Researcher: The target is a mobilization protein from Pseudomonadota, possibly just one domain of it: METTARPTIDQKIARKEAELARLRQQGRALETGQKIVLGGLLLNAARNDPAIRKWLIAELPSAVTREVDRKRLAPIVAELVKLDG

The starting binder is a nanobody, numbered sequentially along its chain rather than by an antibody scheme: QVQLQESGGGLVQAGGSLRLSCAASGRTSGLYSMGWFRQAPGKEREFVTAINWFYVPTNYADSVKGRFTISRDNAKNTAYLQMNSLKPEDTAVYYCAGSNRLVARRESDFDYWGQGTQVTVSS

In silico complex, binder last:
């Protein structure tokens, strides 16, 4: 049978900080999931509706400001350009 | 407000290679497409190829497919045309062109033009 030692103030602080970090990570995961759902909706709409496709083509260059993201999106841009004619 | 300067033209024997460069200067924000047209003597200027801000080539003229490759370096605001397996029929003045459109395929889609560089392919 083990007795549990009482946590120090420093140990209590560390546990609260760990709980806060976990909650912040849960919030970030929710936001990421919302972006994935909305992104999927937008891409599907752009593939199937020429008006939405033309709008997305027009918006992408100014909205995508980082070079790594331009390279990441190149396959999608290639698909949209091909569909647009 | 955007200036385009071609370089790399010249005389080359059939089967040879050349690399053209087009450097953009001025207000280059919004230069979302860069491309190449060419005009042979007595002919209308024709589209060769273009590449967009996302490094995606828009199209290649059928006569150059498999032989010409477009690329761009956004940090330098420069587009390149690698021309391999050159033929006498490729002899023309090559013009760099720029557009504020991500998709630019026709002469009317391009807003900015260079002065042209001569490419001559001898047999």
């Amino acid at each position: 049978m083990e007795t549990t030692a009482r946590p120090t103030i420093d140990q209590k602080i560390a546990r609260k900080e760990a709980e806060l970090a976990r909650l912040r990570q849960q919030g970030r995961a929710l936001e990421t999931g919302q972006k994935i759902v909305l992104g999927g909706l937008l891409l599907n709409a752009a593939r199937n509706d020429p008006a939405i496709r033309k709008w997305l083509i027009a918006e992408l260059p100014s909205a995508v400001t980082r070079e790594v993201d331009r390279k990441r999106l190149a396959p999608i841009v290639a698909e949209l350009v091909k569909l647009d004619g | 407000q955007v200036q385009l300067q071609e370089s790399g033209g010249g005389l080359v024997q059939a089967g040879g290679s050349l690399r053209l460069s087009c450097a953009a200067s001025g207000r280059t924000s919004g230069l979302y497409s860069m491309g190449w047209f060419r005009q042979a003597p007595g002919k209308e200027r024709e589209f060769v190829t273009a590449i967009n801000w996302f490094y995606v080539p828009t199209n290649y003229a059928d006569s150059v497919k498999g032989r010409f490759t477009i690329s761009r370096d956004n940090a330098k605001n420069t587009a390149y045309l690698q021309m391999n397996s050159l033929k006498p029929e490729d002899t023309a003045v090559y013009y760099c062109a720029g557009s504020n459109r991500l998709v630019a395929r026709r002469e009317s889609d391009f807003d900015y033009w260079g002065q042209g560089t001569q490419v001559t392919v001898s047999s």

Where do they meet?

Modeller: On a mostly helical surface of the target, where hydrophobic residues such as Ile57, Leu60, Pro61, Val77 and Val81 lie alongside charged ones such as Glu67, Arg70 and Lys71. All three binder CDR loops reach it. Every structure and binding outcome discussed here is computed, and none is measured.

Researcher: In the binder's CDR2, Tyr55 hydrogen-bonds to target Glu67 and lies against both it and Lys71. Is complex formation favoured or disfavoured by Tyr55Asn?

Modeller: Disfavoured, in the prediction. The mutant has no reliable pose, so its contacts are unknown. Asparagine can form hydrogen bonds too, but probably lacks the reach and broad surface of tyrosine. The starting design remains the current lead.

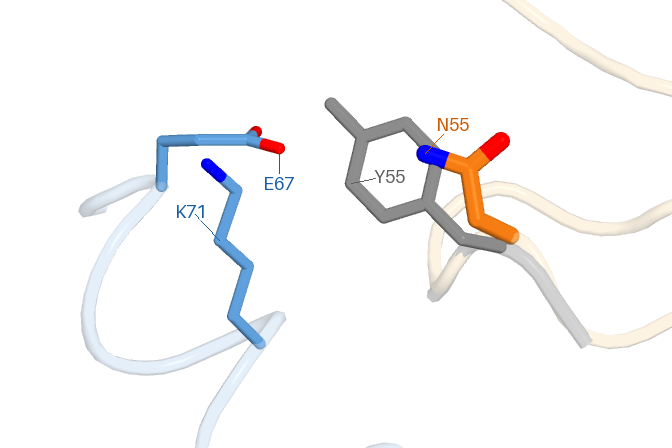
Tyr55Asn beside target Glu67 and Lys71, with the old side chain in gray, the new one in orange and target residues in blue. Here and below, any dashes link polar atoms that lie close in one sampled model; the text goes by what most predictions agree on, which may be fewer bonds.

Researcher: Binder Ala104, in CDR3, makes no consistent contact with the target. Is Ala104Gly bad news for binding?

Modeller: Yes, predicted binding falls sharply, and the binder cannot be placed with confidence. Direct contacts don't explain this. Glycine allows more backbone freedom, so it may loosen a loop whose neighbouring residues do touch the target.

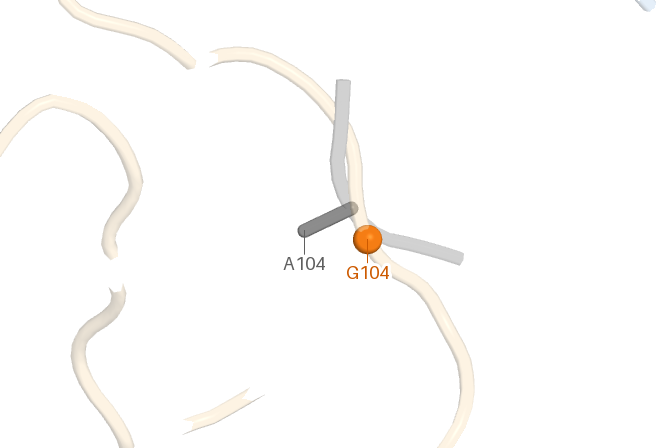
Ala104Gly, with no target residue near enough to be drawn.

Researcher: Next to it, binder Val103 rests against target Ile57 and Val81. How's binding affected by Val103Ile?

Modeller: Positively, as modelled. Isoleucine keeps both contacts and also reaches target Asp84, while binder Arg105 gains a salt bridge to that aspartate. The extra carbon probably extends the packing and helps settle the loop. This mutant becomes the current lead.

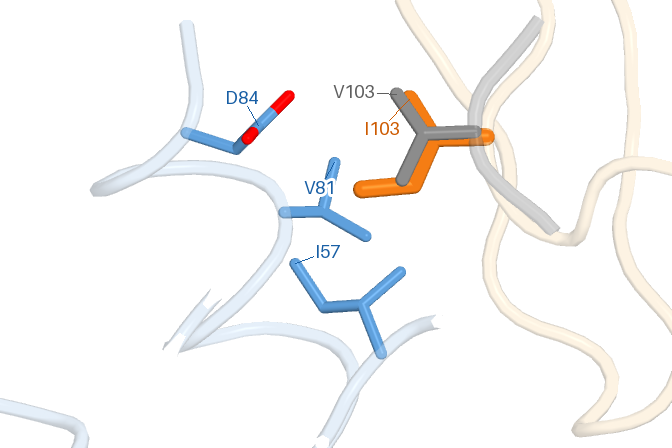
Val103Ile with target Ile57, Val81 and Asp84.

Researcher: Binder Leu102, also in CDR3, touches target Ile57 and Pro61. What is the expected outcome of Leu102Phe?

Modeller: Probably greatly diminished binding. No dependable pose emerges. Phenylalanine is hydrophobic too, but its rigid, flat ring may fit this patch less well than leucine's branched tip.

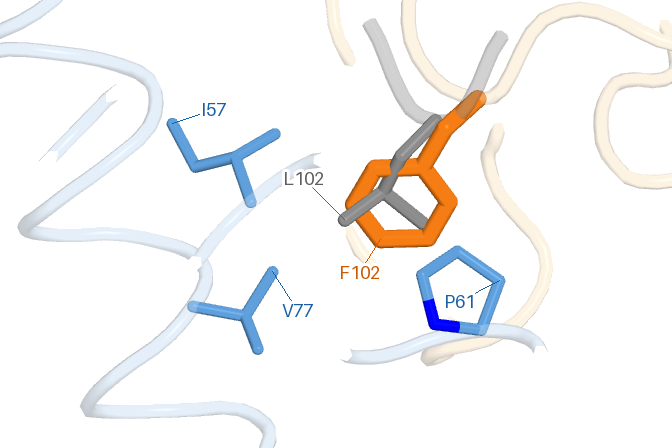
Leu102Phe with target Ile57, Pro61 and Val77.

Researcher: Asn100 in the binder's CDR3 has no lasting target contact. Does Asn100Pro favour or disfavour the complex?

Modeller: Neither; predicted formation is about the same. Proline makes no steady contact either, and the loop seems to tolerate its restricted backbone here. The mutation is not carried forward.

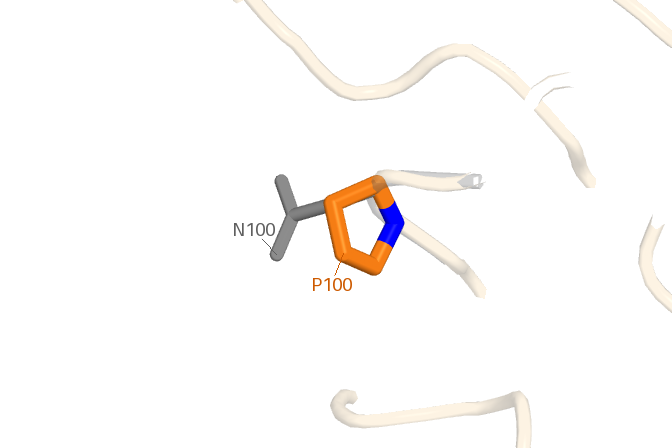
Asn100Pro, with no target residue close enough to show.

Researcher: In CDR1, binder Tyr32 sits against target Pro61. Is Tyr32Met bad news for the binder?

Modeller: Yes, computed binding is far worse, and the pose is uncertain. Aromatic rings often stack well against proline, and a flexible methionine may be a poor substitute for that flat face.

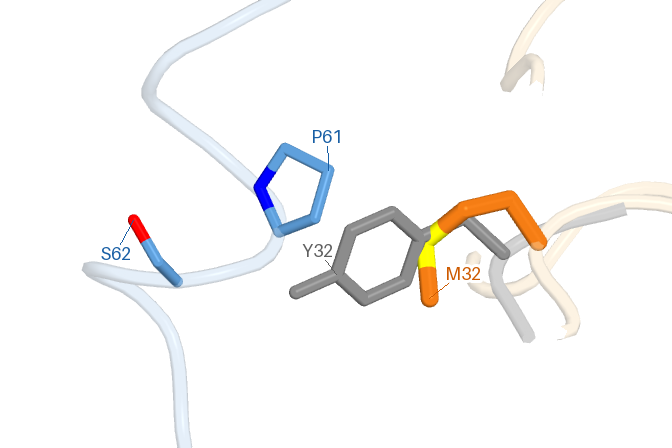
Tyr32Met with target Pro61 and Ser62.

Researcher: Binder Phe54, in CDR2, nestles among target Leu60, Pro61, Val64, Arg70, Leu73 and Val77. How's binding affected by Phe54Trp?

Modeller: Very negatively, according to the prediction, which settles on no trustworthy arrangement. The likely reason is that tryptophan's double ring is too large or awkwardly shaped for this mostly hydrophobic pocket.

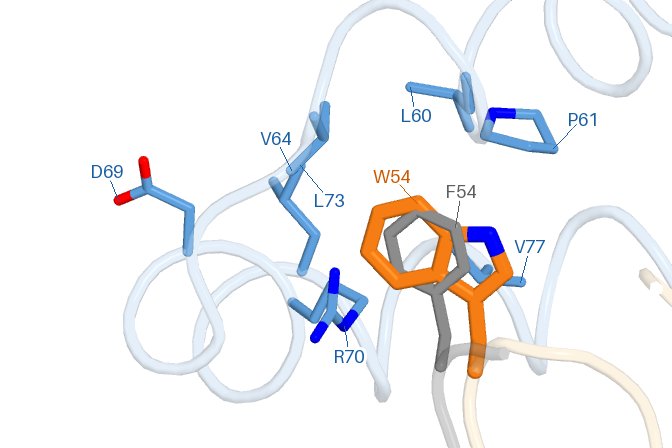
Phe54Trp among target Leu60, Pro61, Val64, Asp69, Arg70, Leu73 and Val77.

Researcher: Phe54Tyr adds only a hydroxyl to the binder's ring in that same pocket. What outcome is expected?

Modeller: Probably much weaker binding. Tyrosine hydrogen-bonds to the backbone of target Leu60 and keeps most of the packing, but loses target Pro61. Burying a polar group and accommodating its bulk may cost more than the new bond returns.

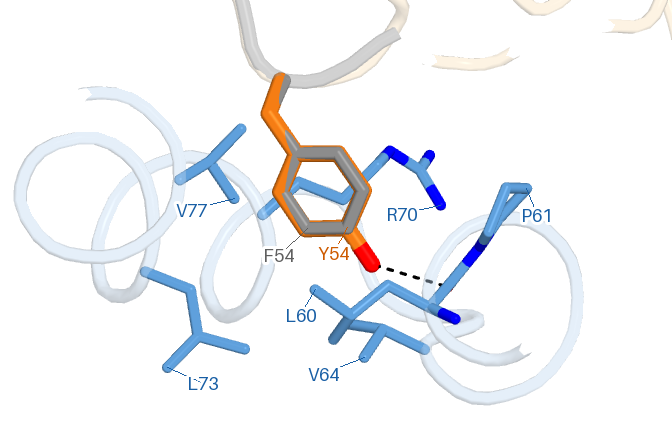
Phe54Tyr among target Leu60, Pro61, Val64, Arg70, Leu73 and Val77.

Researcher: Binder Arg105, in CDR3, hydrogen-bonds to the backbone of target Val81 and forms the salt bridge with Asp84. Is complex formation favoured or disfavoured by Arg105Asn?

Modeller: Disfavoured, as computed. Asparagine holds no steady contact with the target. Being neutral, it cannot replace the charge pair, and it is probably too short to reach the backbone.

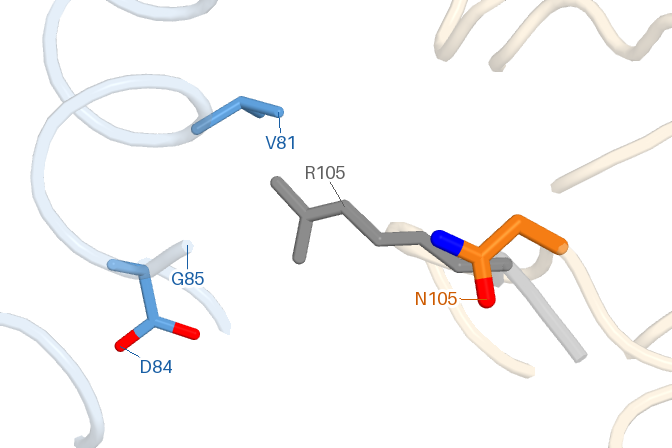
Arg105Asn with target Val81, Asp84 and Gly85.

Researcher: Back at binder Leu102, against target Ile57 and Pro61, is Leu102Trp bad news?

Modeller: Yes, a large loss of binding is predicted. As with phenylalanine, there is no reliable pose, which strengthens the suspicion that this spot accommodates aromatic bulk poorly.

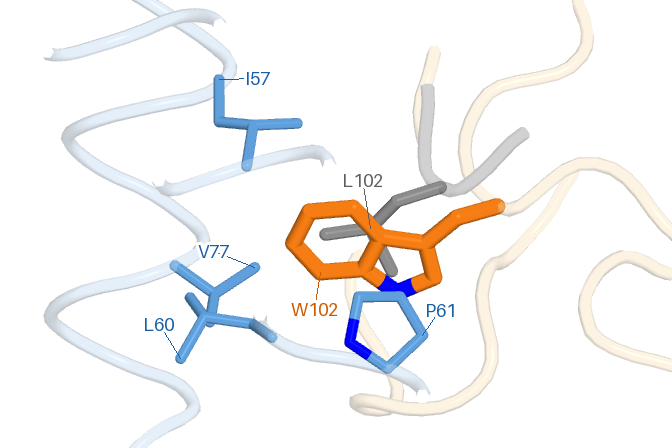
Leu102Trp with target Ile57, Leu60, Pro61 and Val77.

Researcher: Leu102Ile keeps the size of the binder residue touching target Ile57 and Pro61, but moves its branch. How's binding affected?

Modeller: Negatively, and by a wide margin in the model. Isoleucine still touches both residues, yet the salt bridge from binder Arg105 to target Asp84 disappears. Branching next to the backbone may shift CDR3, so size alone doesn't seem to decide the fit.

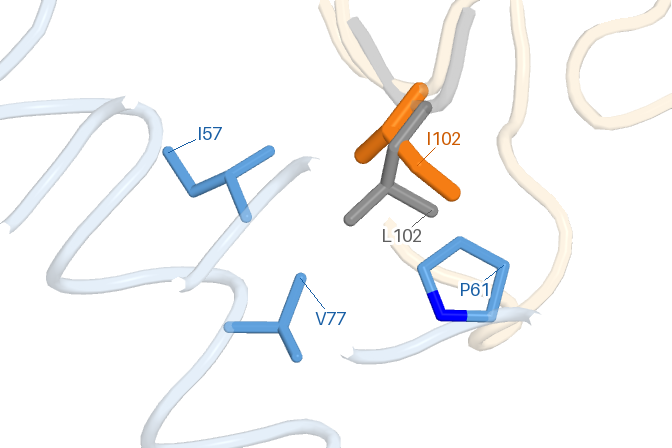
Leu102Ile with target Ile57, Pro61 and Val77.

Researcher: Binder Phe54 occupies the pocket that includes target Leu60, Val64 and Leu73. What is the expected outcome of Phe54Val?

Modeller: Probably a steep drop in binding. The mutant cannot be positioned confidently. Valine is hydrophobic but much smaller, and would presumably leave much of the pocket empty.

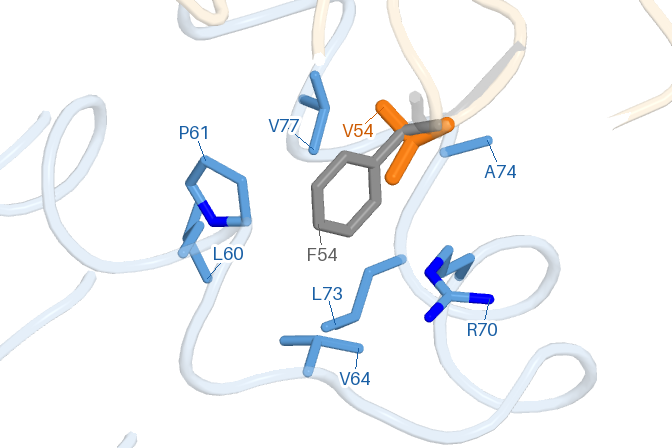
Phe54Val laid onto the current lead's pose, with target Leu60, Pro61, Val64, Arg70, Leu73, Ala74 and Val77.

Researcher: Binder Val56, in CDR2, lies against target Ala74, Val77 and Ala78. Does Val56Ile favour or disfavour the complex?

Modeller: It is predicted to disfavour it. Isoleucine retains those contacts, but binder Tyr55 loses its packing against target Lys71. The helix may already sit so close that an extra carbon nudges the loop aside. The same substitution helps at binder position 103, so the surroundings matter.

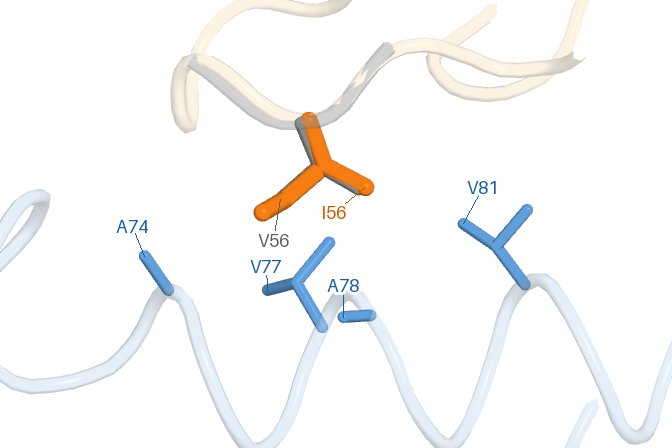
Val56Ile with target Ala74, Val77, Ala78 and Val81.

Researcher: In the current lead, Trp53 of CDR2 leans on target Arg70. Is Trp53Val bad news for binding?

Modeller: No, it's very good news: predicted binding improves greatly. Valine still touches target Arg70, and contacts appear elsewhere. Binder Tyr32 meets target Ser62, binder Val56 reaches target Val81, and Asn74 in the binder's framework hydrogen-bonds to target Glu67. Removing the bulky ring may let the whole binder sit closer. This mutant, which also carries Val103Ile, becomes the current lead.

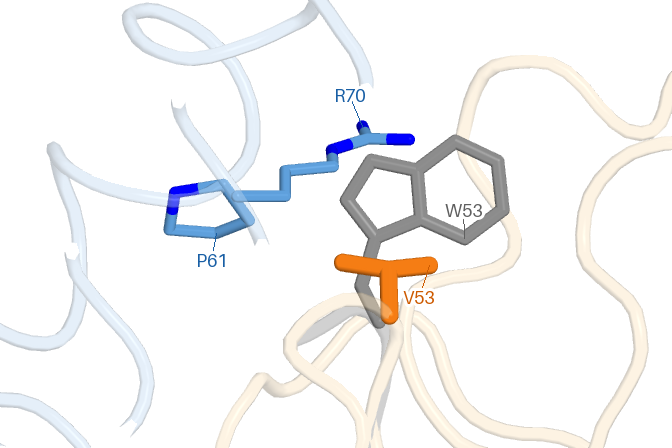
Trp53Val with target Pro61 and Arg70.

Researcher: Binder Phe54 still contacts target Leu60, Pro61, Val64, Arg70, Leu73 and Val77. How's binding affected by Phe54Leu?

Modeller: Very negatively, as modelled, with no convincing pose. Leucine is larger than valine but still lacks the flat ring. Taken with the other replacements, this suggests the pocket suits both the shape and the nonpolar character of phenylalanine.

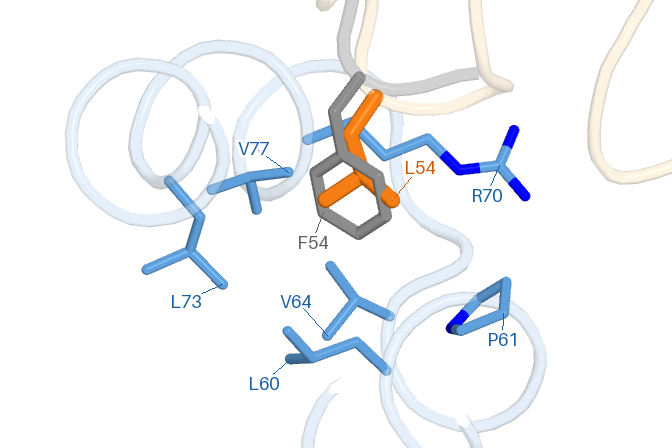
Phe54Leu among target Leu60, Pro61, Val64, Arg70, Leu73 and Val77.

Researcher: Binder Asn52, in CDR2, only grazes target Val77 and Val81. What is the expected outcome of Asn52Ile?

Modeller: Probably greatly diminished binding. Isoleucine makes the same marginal contact, while binder Val56 loses both target valines and binder Arg105 loses its salt bridge to target Asp84. Asparagine may support the loop's shape in a way that a branched hydrophobic residue cannot.

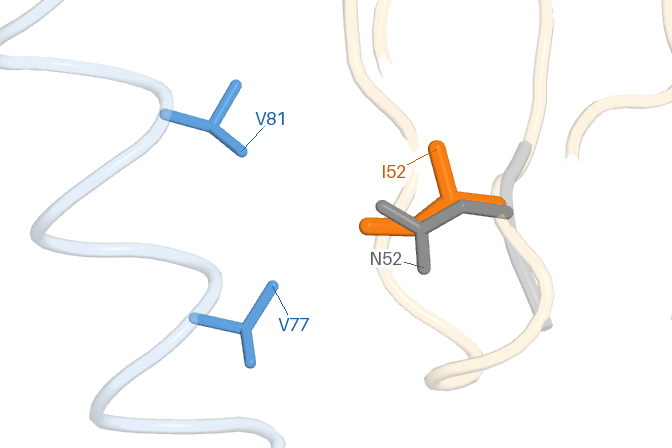
Asn52Ile with target Val77 and Val81.

Researcher: Binder Ile103, in CDR3, touches target Ile57, Val81 and Asp84. Is complex formation favoured or disfavoured by Ile103Leu?

Modeller: Disfavoured, in the prediction. Leucine keeps only target Asp84, and binder Val56 also loses target Val81. Valine and isoleucine both branch next to the backbone, which here probably directs their carbons toward the hydrophobic patch.

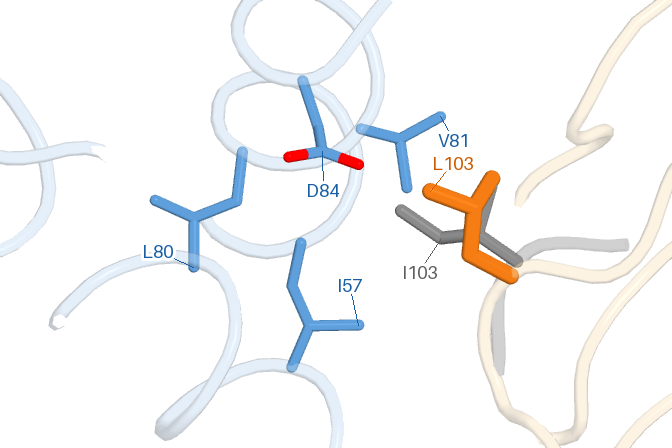
Ile103Leu with target Ile57, Leu80, Val81 and Asp84.

Researcher: Leu102Gly removes the binder side chain that rests on target Ile57 and Pro61. Is that bad news?

Modeller: Yes, computed binding is weaker. Glycine loses target Ile57 and only brushes Pro61, although binder Val53 now touches that proline. The drop is smaller than with phenylalanine, tryptophan or isoleucine, so a gap may be easier to tolerate than a poor fit. Those mutants come from an earlier lead, however, which limits the comparison.

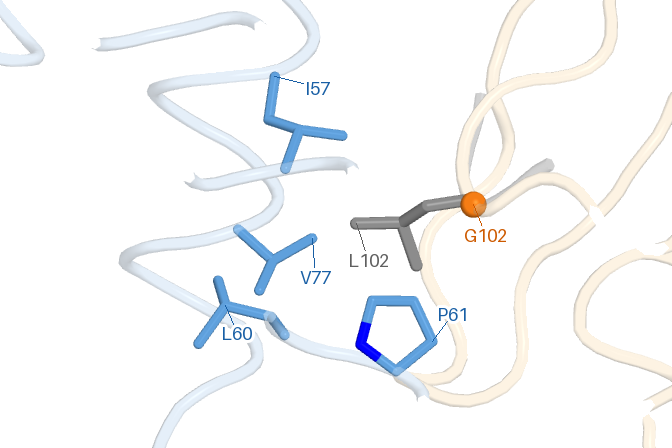
Leu102Gly with target Ile57, Leu60, Pro61 and Val77.

Researcher: Which design comes out best overall?

Modeller: Trp53Val/Val103Ile. It is predicted to bind far better than the starting design, with moderate confidence in the modelled interface. Its sequence is: QVQLQESGGGLVQAGGSLRLSCAASGRTSGLYSMGWFRQAPGKEREFVTAINVFYVPTNYADSVKGRFTISRDNAKNTAYLQMNSLKPEDTAVYYCAGSNRLIARRESDFDYWGQGTQVTVSS

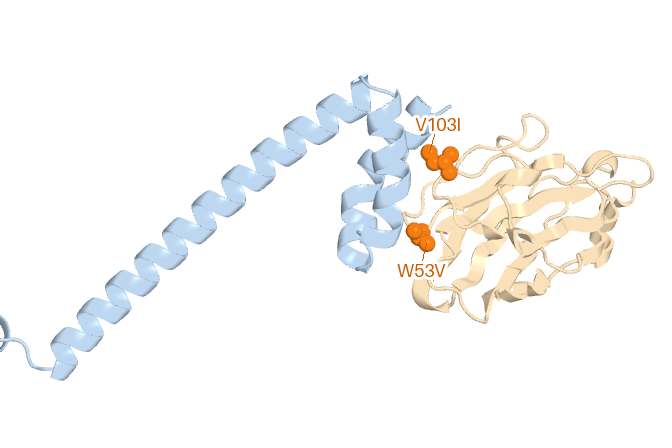
The final complex, with the target in pale blue, the binder in pale orange and the side chains of Trp53Val/Val103Ile as orange spheres.

Researcher: So what does this target want from a binder?

Modeller: The predictions favour closely fitted hydrophobic side chains, flanked by polar contacts. In the binder's CDR2, that means phenylalanine at 54 for the pocket around target Leu60, Val64 and Leu73, with compact valines at 53 and 56. In CDR3, they favour leucine at 102 against target Ile57 and Pro61, and isoleucine at 103 against target Ile57, Val81 and Asp84. Around that core, binder Tyr32 offers a ring to target Pro61, binder Tyr55 and Asn74 hydrogen-bond to target Glu67, and binder Arg105 supplies a long, positive partner for target Asp84.

The predictions argue against resizing binder Phe54 or adding a hydroxyl to it, putting aromatics or glycine at 102, and exchanging leucine and isoleucine at 102 or 103. They also disfavour extra bulk at 53 or 56, methionine at 32, and shortening 55 or 105 to asparagine. Finally, they favour keeping binder Asn52 and Ala104, which make little or no target contact but may hold the contacting loops in shape.